# Substitutions in a minibinder against a Corynebacterium DUF4143 domain-containing protein

Target sequence: MLGANNQKLKEDLLTTGFLFESAVVHDLRIMVEALGGKIYHYRDSNGHEIDAVLTFPDGRWAAVEIKLGAKAALNAQDSLKKAVAQIKAAQPPAFLAIISGNGPTLTLGENTITFPLSSLGWHGK

Starting binder sequence: DDYLITEAEYERDGGYIIIYLTAEDDDDRRYRFRARFDYATGELVEFERVDDDDDDDDERIRRRLLILAQFLAIIIILLNR

Modelled complex:
């Protein structure tokens, strides 16, 4: 009984996270294409994954992770940097970004930012 | 959560970045906003609905579109450094 309720709650939370990521990727695609750029999902044969890689007409690129929760967003920096390090590109990324549903906007070092989509009530309602 | 952006446009107007965002909600209602940002600082100067047909703005949609417009302005500024 308890296990079945926990499993359904876990599945609902995972679905919510997927829907959030899909909505952010959709919005990002429209905005990046307005800049003349493109957006890709990155996954290599070693299992490294980046939610969104942005490419721009002048050859620059950027990498974005999308996390619903603020704690997950803060913990995503190392994973994002590791995945970026595996990409063989002519130049380093112009910036790294972590988009979260809540949490602070932070500068996480060299050209790395976090960007909450909402600071008002998102986390709770 | 109730809407998605369907169109984004931008232009440079002297020392400003002008961004247009169009969004549609689950009922296919359309919202179009214009944001003006200072190019040098990224500060918001103006944010107005520009497709107004007499509808009141949904404050939640307005707020989220402003945040997304600010994100786009930051990208534009970063790409031009």
């Amino acid at each position: 009984m308890l296990g079945a309720n926990n499993q359904k709650l876990k599945e609902d939370l995972l679905t919510t996270g997927f829907l959030f990521e899909s909505a952010v990727v959709h919005d990002l695609r429209i905005m990046v294409e307005a800049l003349g750029g493109k957006i890709y999902h990155y996954r290599d044969s070693n299992g490294h994954e980046i939610d969104a890689v942005l490419t721009f007409p002048d050859g620059r690129w950027a990498a974005v992770e999308i996390k619903l929760g603020a704690k997950a967003a803060l913990n995503a920096q190392d994973s994002l940097k590791k995945a970026v390090a595996q990409i063989k590109a002519a130049q380093p990324p112009a910036f790294l970004a972590i988009i979260s549903g809540n949490g602070p906007t932070l500068t996480l070092g060299e050209n790395t930012i976090t960007f909450p989509l909402s600071s008002l009530g998102w986390h709770g309602k | 959560d109730d809407y998605l952006i369907t169109e984004a446009e931008y232009e440079r107007d002297g020392g400003y970045i002008i961004i247009y965002l169009t969004a549609e909600d689950d009922d296919d209602r359309r919202y179009r906003f214009r944001a003006r940002f200072d190019y040098a600082t990224g500060e918001l100067v103006e944010f107005e609905r520009v497709d107004d047909d007499d509808d009141d703005d949904d404050e939640r949609i307005r707020r989220r579109l402003l945040i997304l417009a600010q994100f786009l302005a930051i990208i534009i500024i970063l790409l031009n450094r």

All structures and changes in binding described here come from computation, not from measurement.

## Round 1: D1Y+L4M+A8H+L68I

In the prediction, D1Y+L4M+A8H+L68I appears to impair binding severely relative to the starting binder, which remains the template. Binder L68, on the helix, lies against target D27, M31 and L117. On the first strand, binder L4 meets target A23 and H26, and binder A8 meets target I30 and M31, while binder D1 has no lasting contact. The variant cannot be placed reliably, but a β-branched residue at 68 or a bulkier one at 8 may fit poorly around target M31.

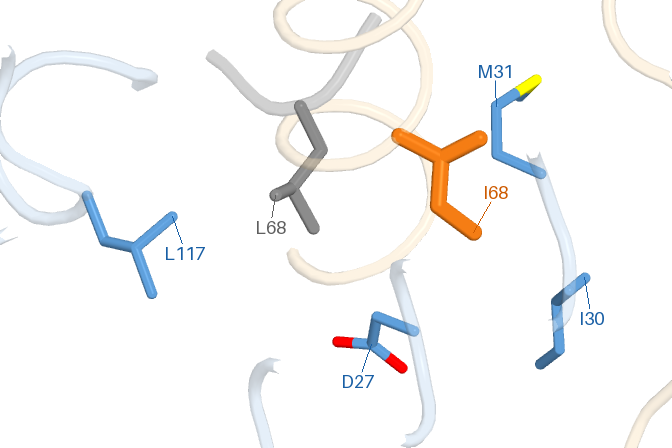
L68I near target D27, I30, M31 and L117, with the old side chain in gray, the new one in orange and target residues in blue. These views use one predicted model apiece and draw its polar contacts as dashes; the text counts only contacts that most of the models share.

## Round 2: E9D+R63M+L72I+R81H

If E9D+R63M+L72I+R81H is introduced, binding is predicted to weaken, so the template is kept. Binder E9, R63 and R81 only graze the target, whereas binder L72 rests on target M31 and L35. Isoleucine branches closer to the backbone and may cover this hydrophobic patch less well, although there is no dependable model of the complex to confirm it.

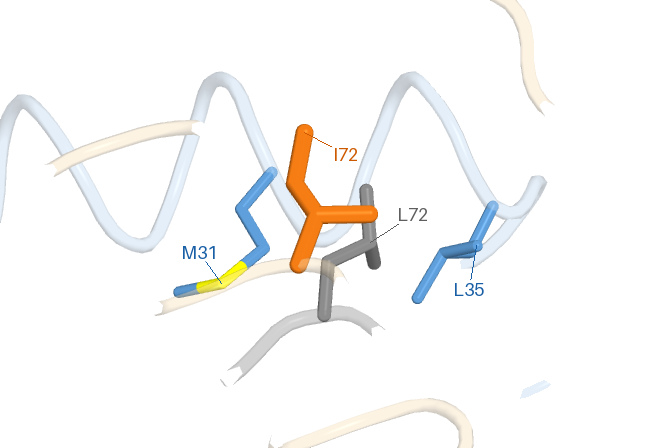
L72I beside target M31 and L35.

## Round 3: I5E+R64M+Q70D+L72A

The variant assessed here is I5E+R64M+Q70D+L72A, and its predicted binding is far weaker than the template's. In the template, binder I5 contacts target H26, D27 and I30, binder R64 forms a salt bridge with target D27, and binder Q70 skims target F115. The variant's position is unresolved, but methionine cannot form that bridge, and alanine at 72 offers little surface to target M31 and L35. The set is discarded.

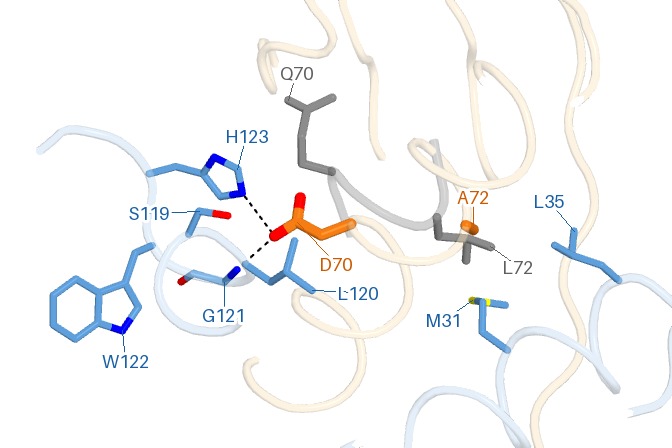
Q70D and L72A with target M31, L35 and S119 to H123.

## Round 4: I5E+E24Y+E59D+R64M

I5E+E24Y+E59D+R64M appears to impair modelled binding greatly and is not retained. Neither E24 nor E59 of the binder touches the target consistently, which directs attention to the substitutions shared with round 3. Loss of the salt bridge to target D27 is a plausible cause, but no clear binding mode emerges, and the effects of R64M and I5E are not separated.

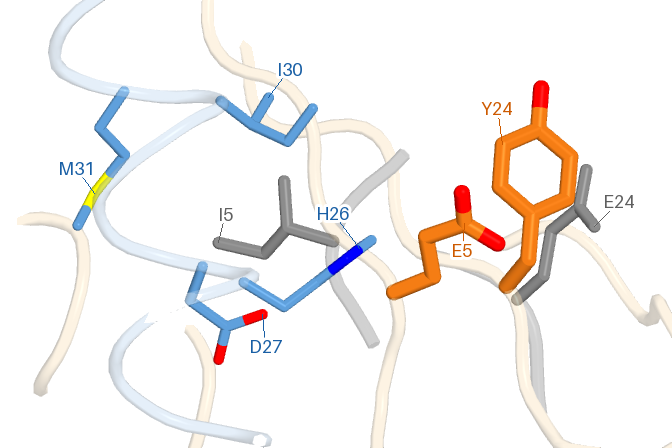
I5E and E24Y, overlaid on the template's pose, with target H26, D27, I30 and M31.

## Round 5: R64I+I74Q

With R64I+I74Q in the binder, binding is expected to weaken sharply, and the template stands. Isoleucine removes the positive charge facing target D27, while glutamine puts a polar amide where binder I74 lies on the ring of target F115. Either could account for the loss, and the variant has no reliable placement that would distinguish them.

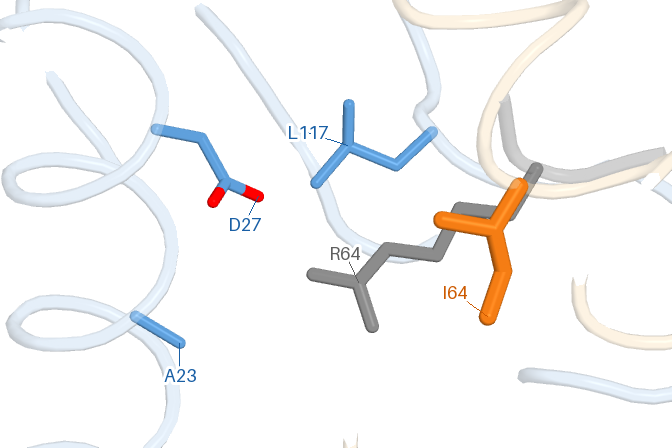
R64I, overlaid on the template's pose, near target A23, D27 and L117.

## Round 6: A8F+R64E

For the A8F+R64E variant, computed binding is far weaker than that of the template, which is kept. The bound arrangement is uncertain. In the template's geometry, glutamate at binder position 64 would face target D27, turning attraction into repulsion. Phenylalanine may also be too large for the space that binder A8 occupies against target I30 and M31.

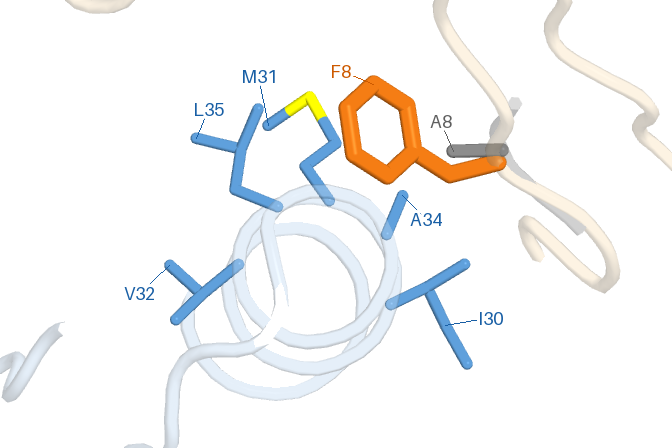
A8F, overlaid on the template's pose, near target I30, M31, A34 and L35.

## Round 7: I5K+L79D

I5K+L79D appears, by computation, to impair binding heavily and is dropped. Binder L79 packs against target F56 and R60 and makes a backbone hydrogen bond to the latter. Aspartate would probably give up that packing, even with an arginine nearby. Lysine adds a charge where binder I5 meets target D27 and I30, but without a trustworthy model its contribution is unknown.

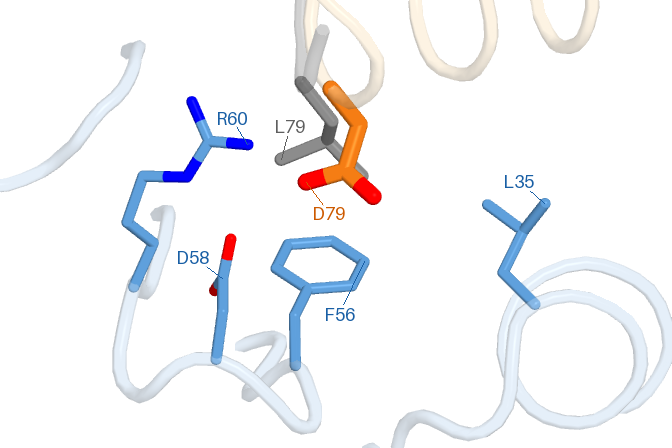
L79D, overlaid on the template's pose, near target L35, F56, D58 and R60.

## Round 8: I74V+I76M

If I74V+I76M is introduced, predicted binding weakens, and the template is unchanged. Binder I74 contacts target F115, and binder I76 contacts target L35. Both replacements are hydrophobic, so shape may matter here: valine has less reach, and methionine is more flexible. The new contacts cannot be assigned with confidence.

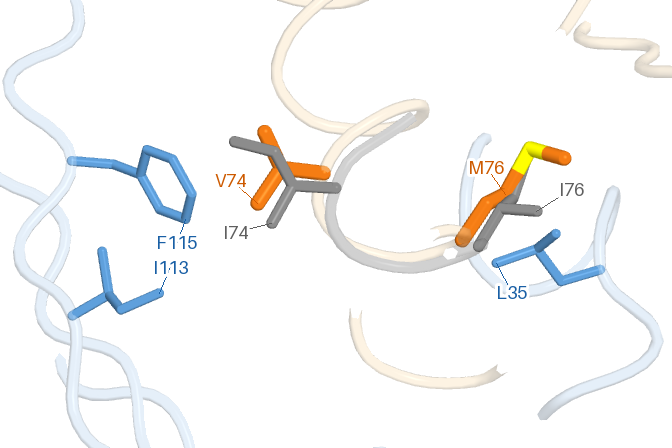
I74V and I76M with target L35, I113 and F115.

## Round 9: L4M+F71V+L79N+R81A

This round assesses L4M+F71V+L79N+R81A, whose predicted binding falls far below the template's. Binder F71 sits among target L28, I99 and F115, a hydrophobic site that valine would probably underfill. Asparagine also puts a polar group at the contact with target F56. The variant finds no settled position, so effects from binder positions 4 and 81 cannot be excluded. None of the substitutions is kept.

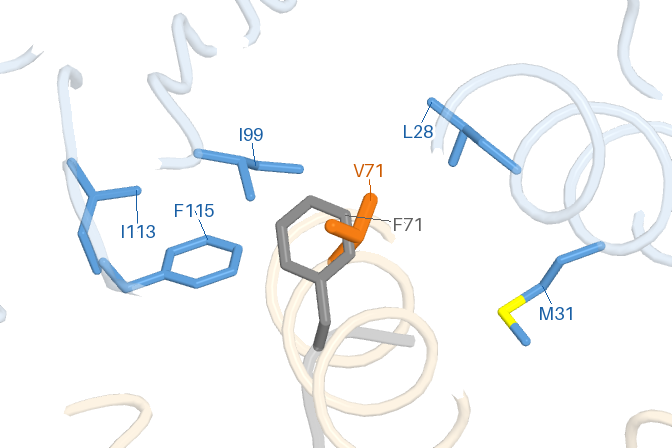
F71V among target L28, M31, I99, I113 and F115.

## Round 10: E7F+L21F+F71Y+I75A

E7F+L21F+F71Y+I75A appears to impair binding in the model and is set aside. Neither new phenylalanine engages the target steadily. Binder Y71 retains target L28, I99 and F115 and also reaches D27, M31 and L117. However, binder I75 covers target L35, F56 and F95, while its alanine replacement touches only M31. Binder I5 also loses its backbone hydrogen bond to target H26 and its packing with D27. These losses may outweigh the tyrosine's wider contact, and burying its hydroxyl may itself be costly.

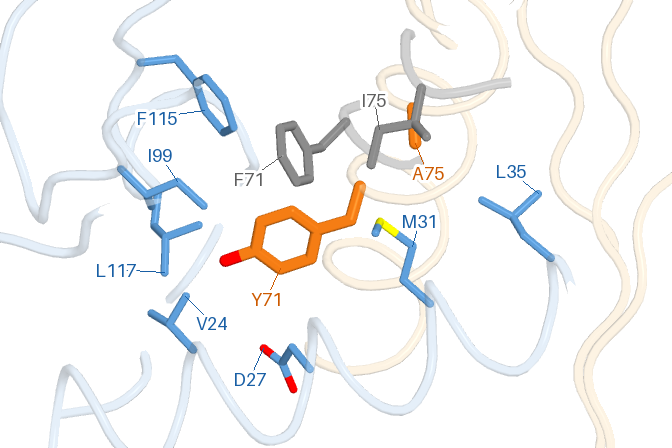
F71Y and I75A with target D27, M31, L35, I99, F115 and L117.

## Round 11: D1Y+L68F+I75L+L78E

Introducing D1Y+L68F+I75L+L78E is predicted to weaken binding greatly, leaving the template in place. Glutamate brings a charge to the spot where binder L78 rests on target F95. Phenylalanine at binder position 68 may crowd target M31 and L117, and leucine at 75 changes the shape presented to target F56. No well-defined complex is available to separate these possibilities.

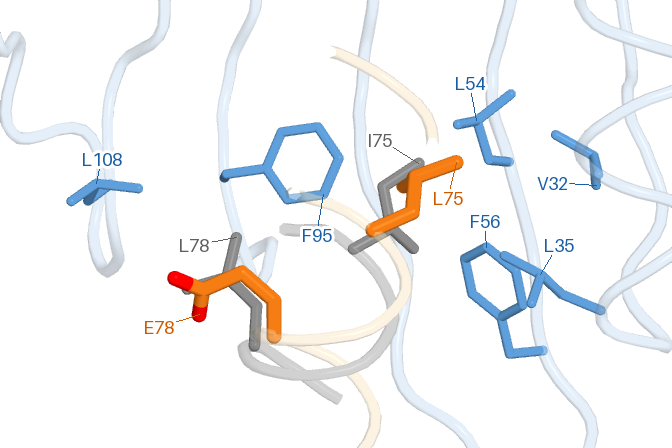
I75L and L78E with target L35, L54, F56, F95 and L108.

## Round 12: I5E+N80S

The variant under assessment is I5E+N80S, and its predicted binding is far stronger than the template's. It becomes the new template. Binder E5 has no persistent target contact, giving up the isoleucine's packing and backbone hydrogen bonds, while binder S80, like the asparagine before it, only brushes target R60.

The binder shifts on the target. Its strand residues L4 and A8 lose contacts with target H26, I30 and M31. On the helix, binder L66 now meets target G121, binder Q70 hydrogen-bonds to that glycine's backbone, and binder F71 reaches target D27. The gain may come from this repositioning, though neither substitution is tested alone. I5E is evidently tolerable in this setting, which strengthens the suspicion that R64M contributes to the losses in rounds 3 and 4.

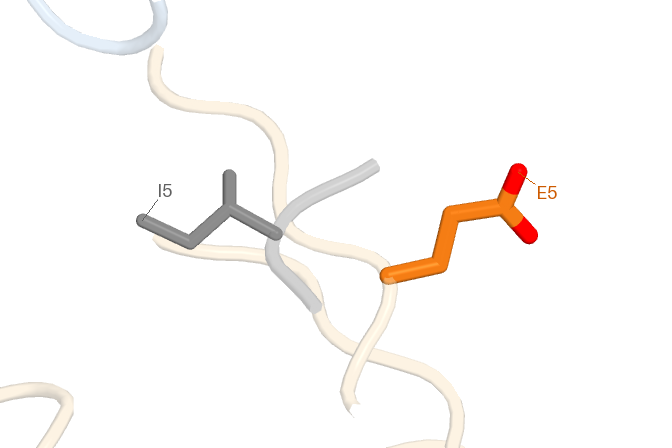
I5E, with the previous binder overlaid on the new pose and no target residue near enough to be drawn.

## Round 13: Q70Y+F71K+I75Y+I76V

Q70Y+F71K+I75Y+I76V appears to impair computed binding severely and is rejected. In the template, binder F71 is surrounded by a mostly hydrophobic group that includes target L28, M31, I99, F115 and L117, where a lysine would probably be costly to bury. Q70Y removes the amide bonded to target G121, I75Y adds bulk against target M31 and F95, and I76V shortens the side chain facing target L35. The variant's own contacts remain undetermined.

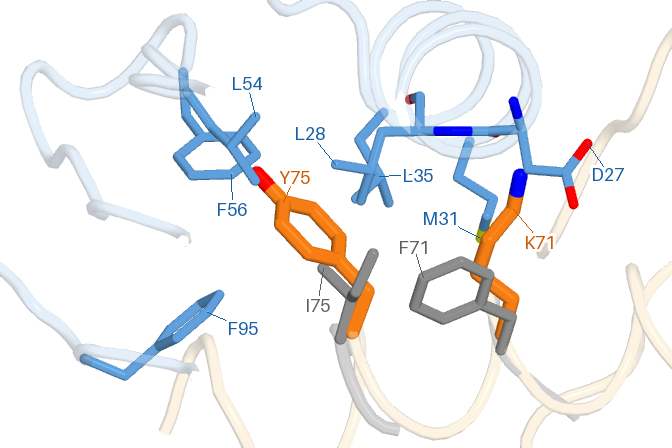
F71K and I75Y, overlaid on the template's pose, with target D27, L28, M31, L35, F56 and F95.

## Round 14: E5L+L72F+L78I

If E5L+L72F+L78I is introduced, binding is predicted to improve, and this variant becomes the template. The binder shifts again. Its L5 restores the backbone hydrogen bonds to target H26 and D27 and lies against D27, I30 and M31, while binder L4 and A8 re-engage. Binder F72 presents a larger surface to target M31 and L35. Binder I78 keeps target F95, trades I113 for L108 and adds a backbone hydrogen bond to target R60.

Some helix contacts with target L120 and G121 are lost. The recovered strand and fuller hydrophobic packing plausibly compensate, but the credit belongs to the substitutions jointly.

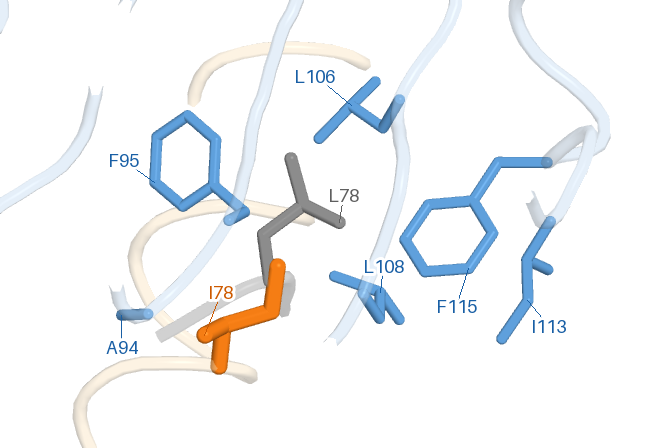
L78I near target A94, F95, L108, I113 and F115.

## Round 15: L4H+R63A+Q70E+I78Y

Assessed against the template, L4H+R63A+Q70E+I78Y has weaker predicted binding and is not adopted. Binder H4 keeps target H26 but loses A23, and binder positions 63 and 70 are marginal before and after. Binder Y78 preserves the backbone bond to target R60 and lies on A94, F95 and I113. Elsewhere, binder L79 gains target L35, but binder I67 loses target L117, and binder F71 loses target P104 and L106. Accommodating the tyrosine may therefore cost packing further along the helix.

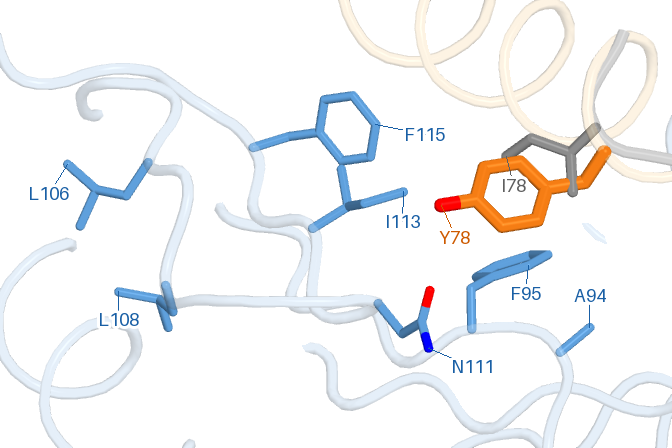
I78Y near target A94, F95, L106, L108 and I113.

## Round 16: L68F+I75Y

In the prediction, L68F+I75Y appears to impair binding greatly, so the template is retained. Binder L68 contacts target M31, and binder I75 contacts target F56 and F95. The variant cannot be positioned with any certainty. Each substitution also occurs in an earlier large loss (rounds 11 and 13), consistent with limited room for aromatic rings at these sites, although neither is isolated.

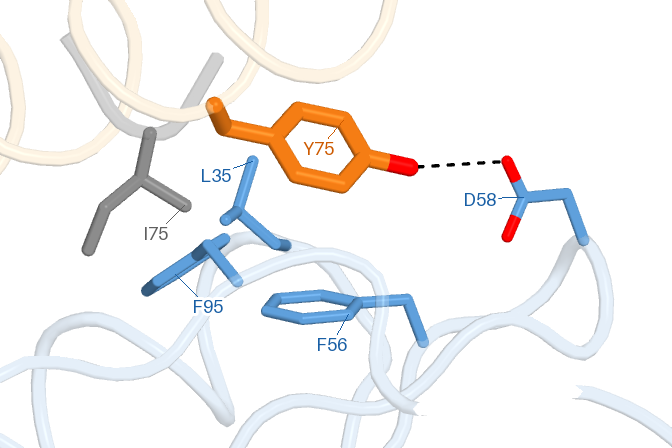
I75Y, overlaid on the template's pose, near target L35, F56, D58 and F95.

## Round 17: T6S+E46D+I67A+I75V

With T6S+E46D+I67A+I75V introduced, binding is expected to improve, and all four substitutions enter the template. Binder A67 keeps target L117 while releasing P104, and binder V75 still reaches target F56 and F95. Binder L68 gains target L117, whereas binder F71 and I78 lose contacts among target P104, L106 and L108. Binder position 6 still only grazes target I30, and position 46 remains without a stable contact. Smaller side chains may let the helix settle more comfortably, but the contacts do not clearly explain the gain.

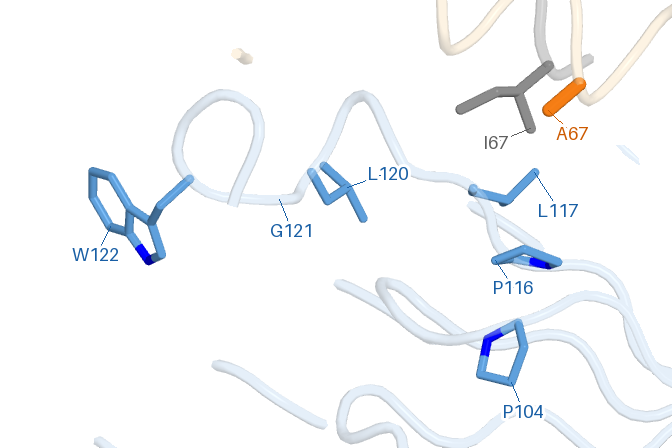
I67A near target P104, P116, L117 and L120.

## Round 18: D1T+S6Y+F72V+I76M

The D1T+S6Y+F72V+I76M variant is assessed here, and its computed binding is weaker than that of the template, which is kept. Binder V72 retains target M31 but no longer reaches L35, a likely source of the loss. Binder M76 still touches target L35, and binder positions 1 and 6 add no firm contact. On the strand, binder Y10 gains target A34, while binder L4 and A8 lose target A23 and I30, respectively.

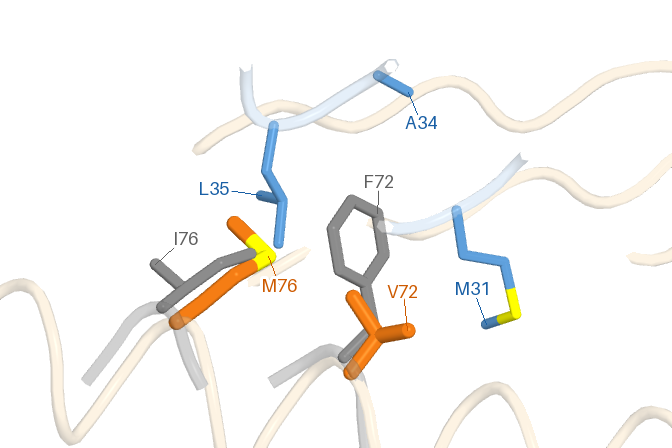
F72V and I76M with target M31, A34 and L35.

## Final design and target preferences

The best design is that of round 17, predicted to bind far more strongly than the starting binder through a confidently modelled interface. Relative to the start, it carries I5L+T6S+E46D+I67A+L72F+I75V+L78I+N80S.

Final binder sequence: DDYLLSEAEYERDGGYIIIYLTAEDDDDRRYRFRARFDYATGELVDFERVDDDDDDDDERIRRRLLALAQFFAIVIIILSR

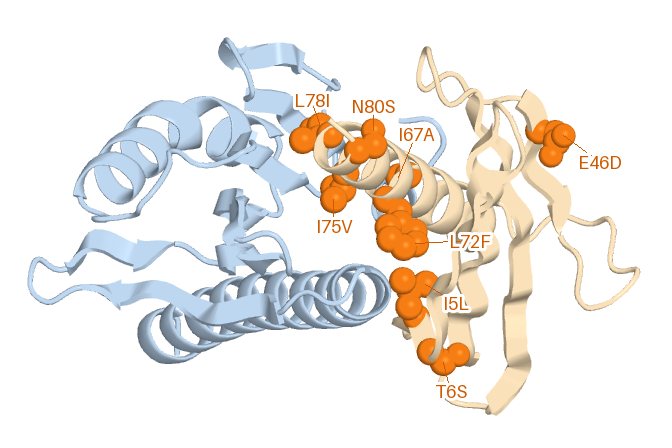
The final complex, with the target in pale blue, the binder in pale orange and side chains that differ from the start as orange spheres.

The predictions favor a helix with a closely fitted hydrophobic face, although every preference is inferred from combined substitutions. Binder F71 occupies the site formed by target L28, M31, F95, I99 and F115. Binder F72 covers target M31 and L35, and binder L68 lies against target D27, M31 and L117. Smaller side chains suffice at binder A67, against target L117, and binder V75, against target F56 and F95. Aliphatic binder residues I74, I76, I78 and L79 extend this face over target F115, L35, F95 and F56, respectively.

The favored polar contacts are the salt bridge from binder R64 to target D27 and backbone hydrogen bonds from the binder's C-terminal end to target R60. On the strand, binder L4, L5, A8 and Y10 follow the target helix from A23 to L35, with the backbone of binder L5 bonded to target H26 and D27. Round 12 suggests that some of this strand contact can be exchanged for helix contact.

The predictions argue against removing or reversing the charge at binder position 64 and against polar or charged residues at 71, 74, 78 or 79. They also disfavor bulky residues at 8, aromatic rings at 68 or 75, truncation of 75 to alanine, and small or β-branched side chains at 71 and 72, where phenylalanine is preferred.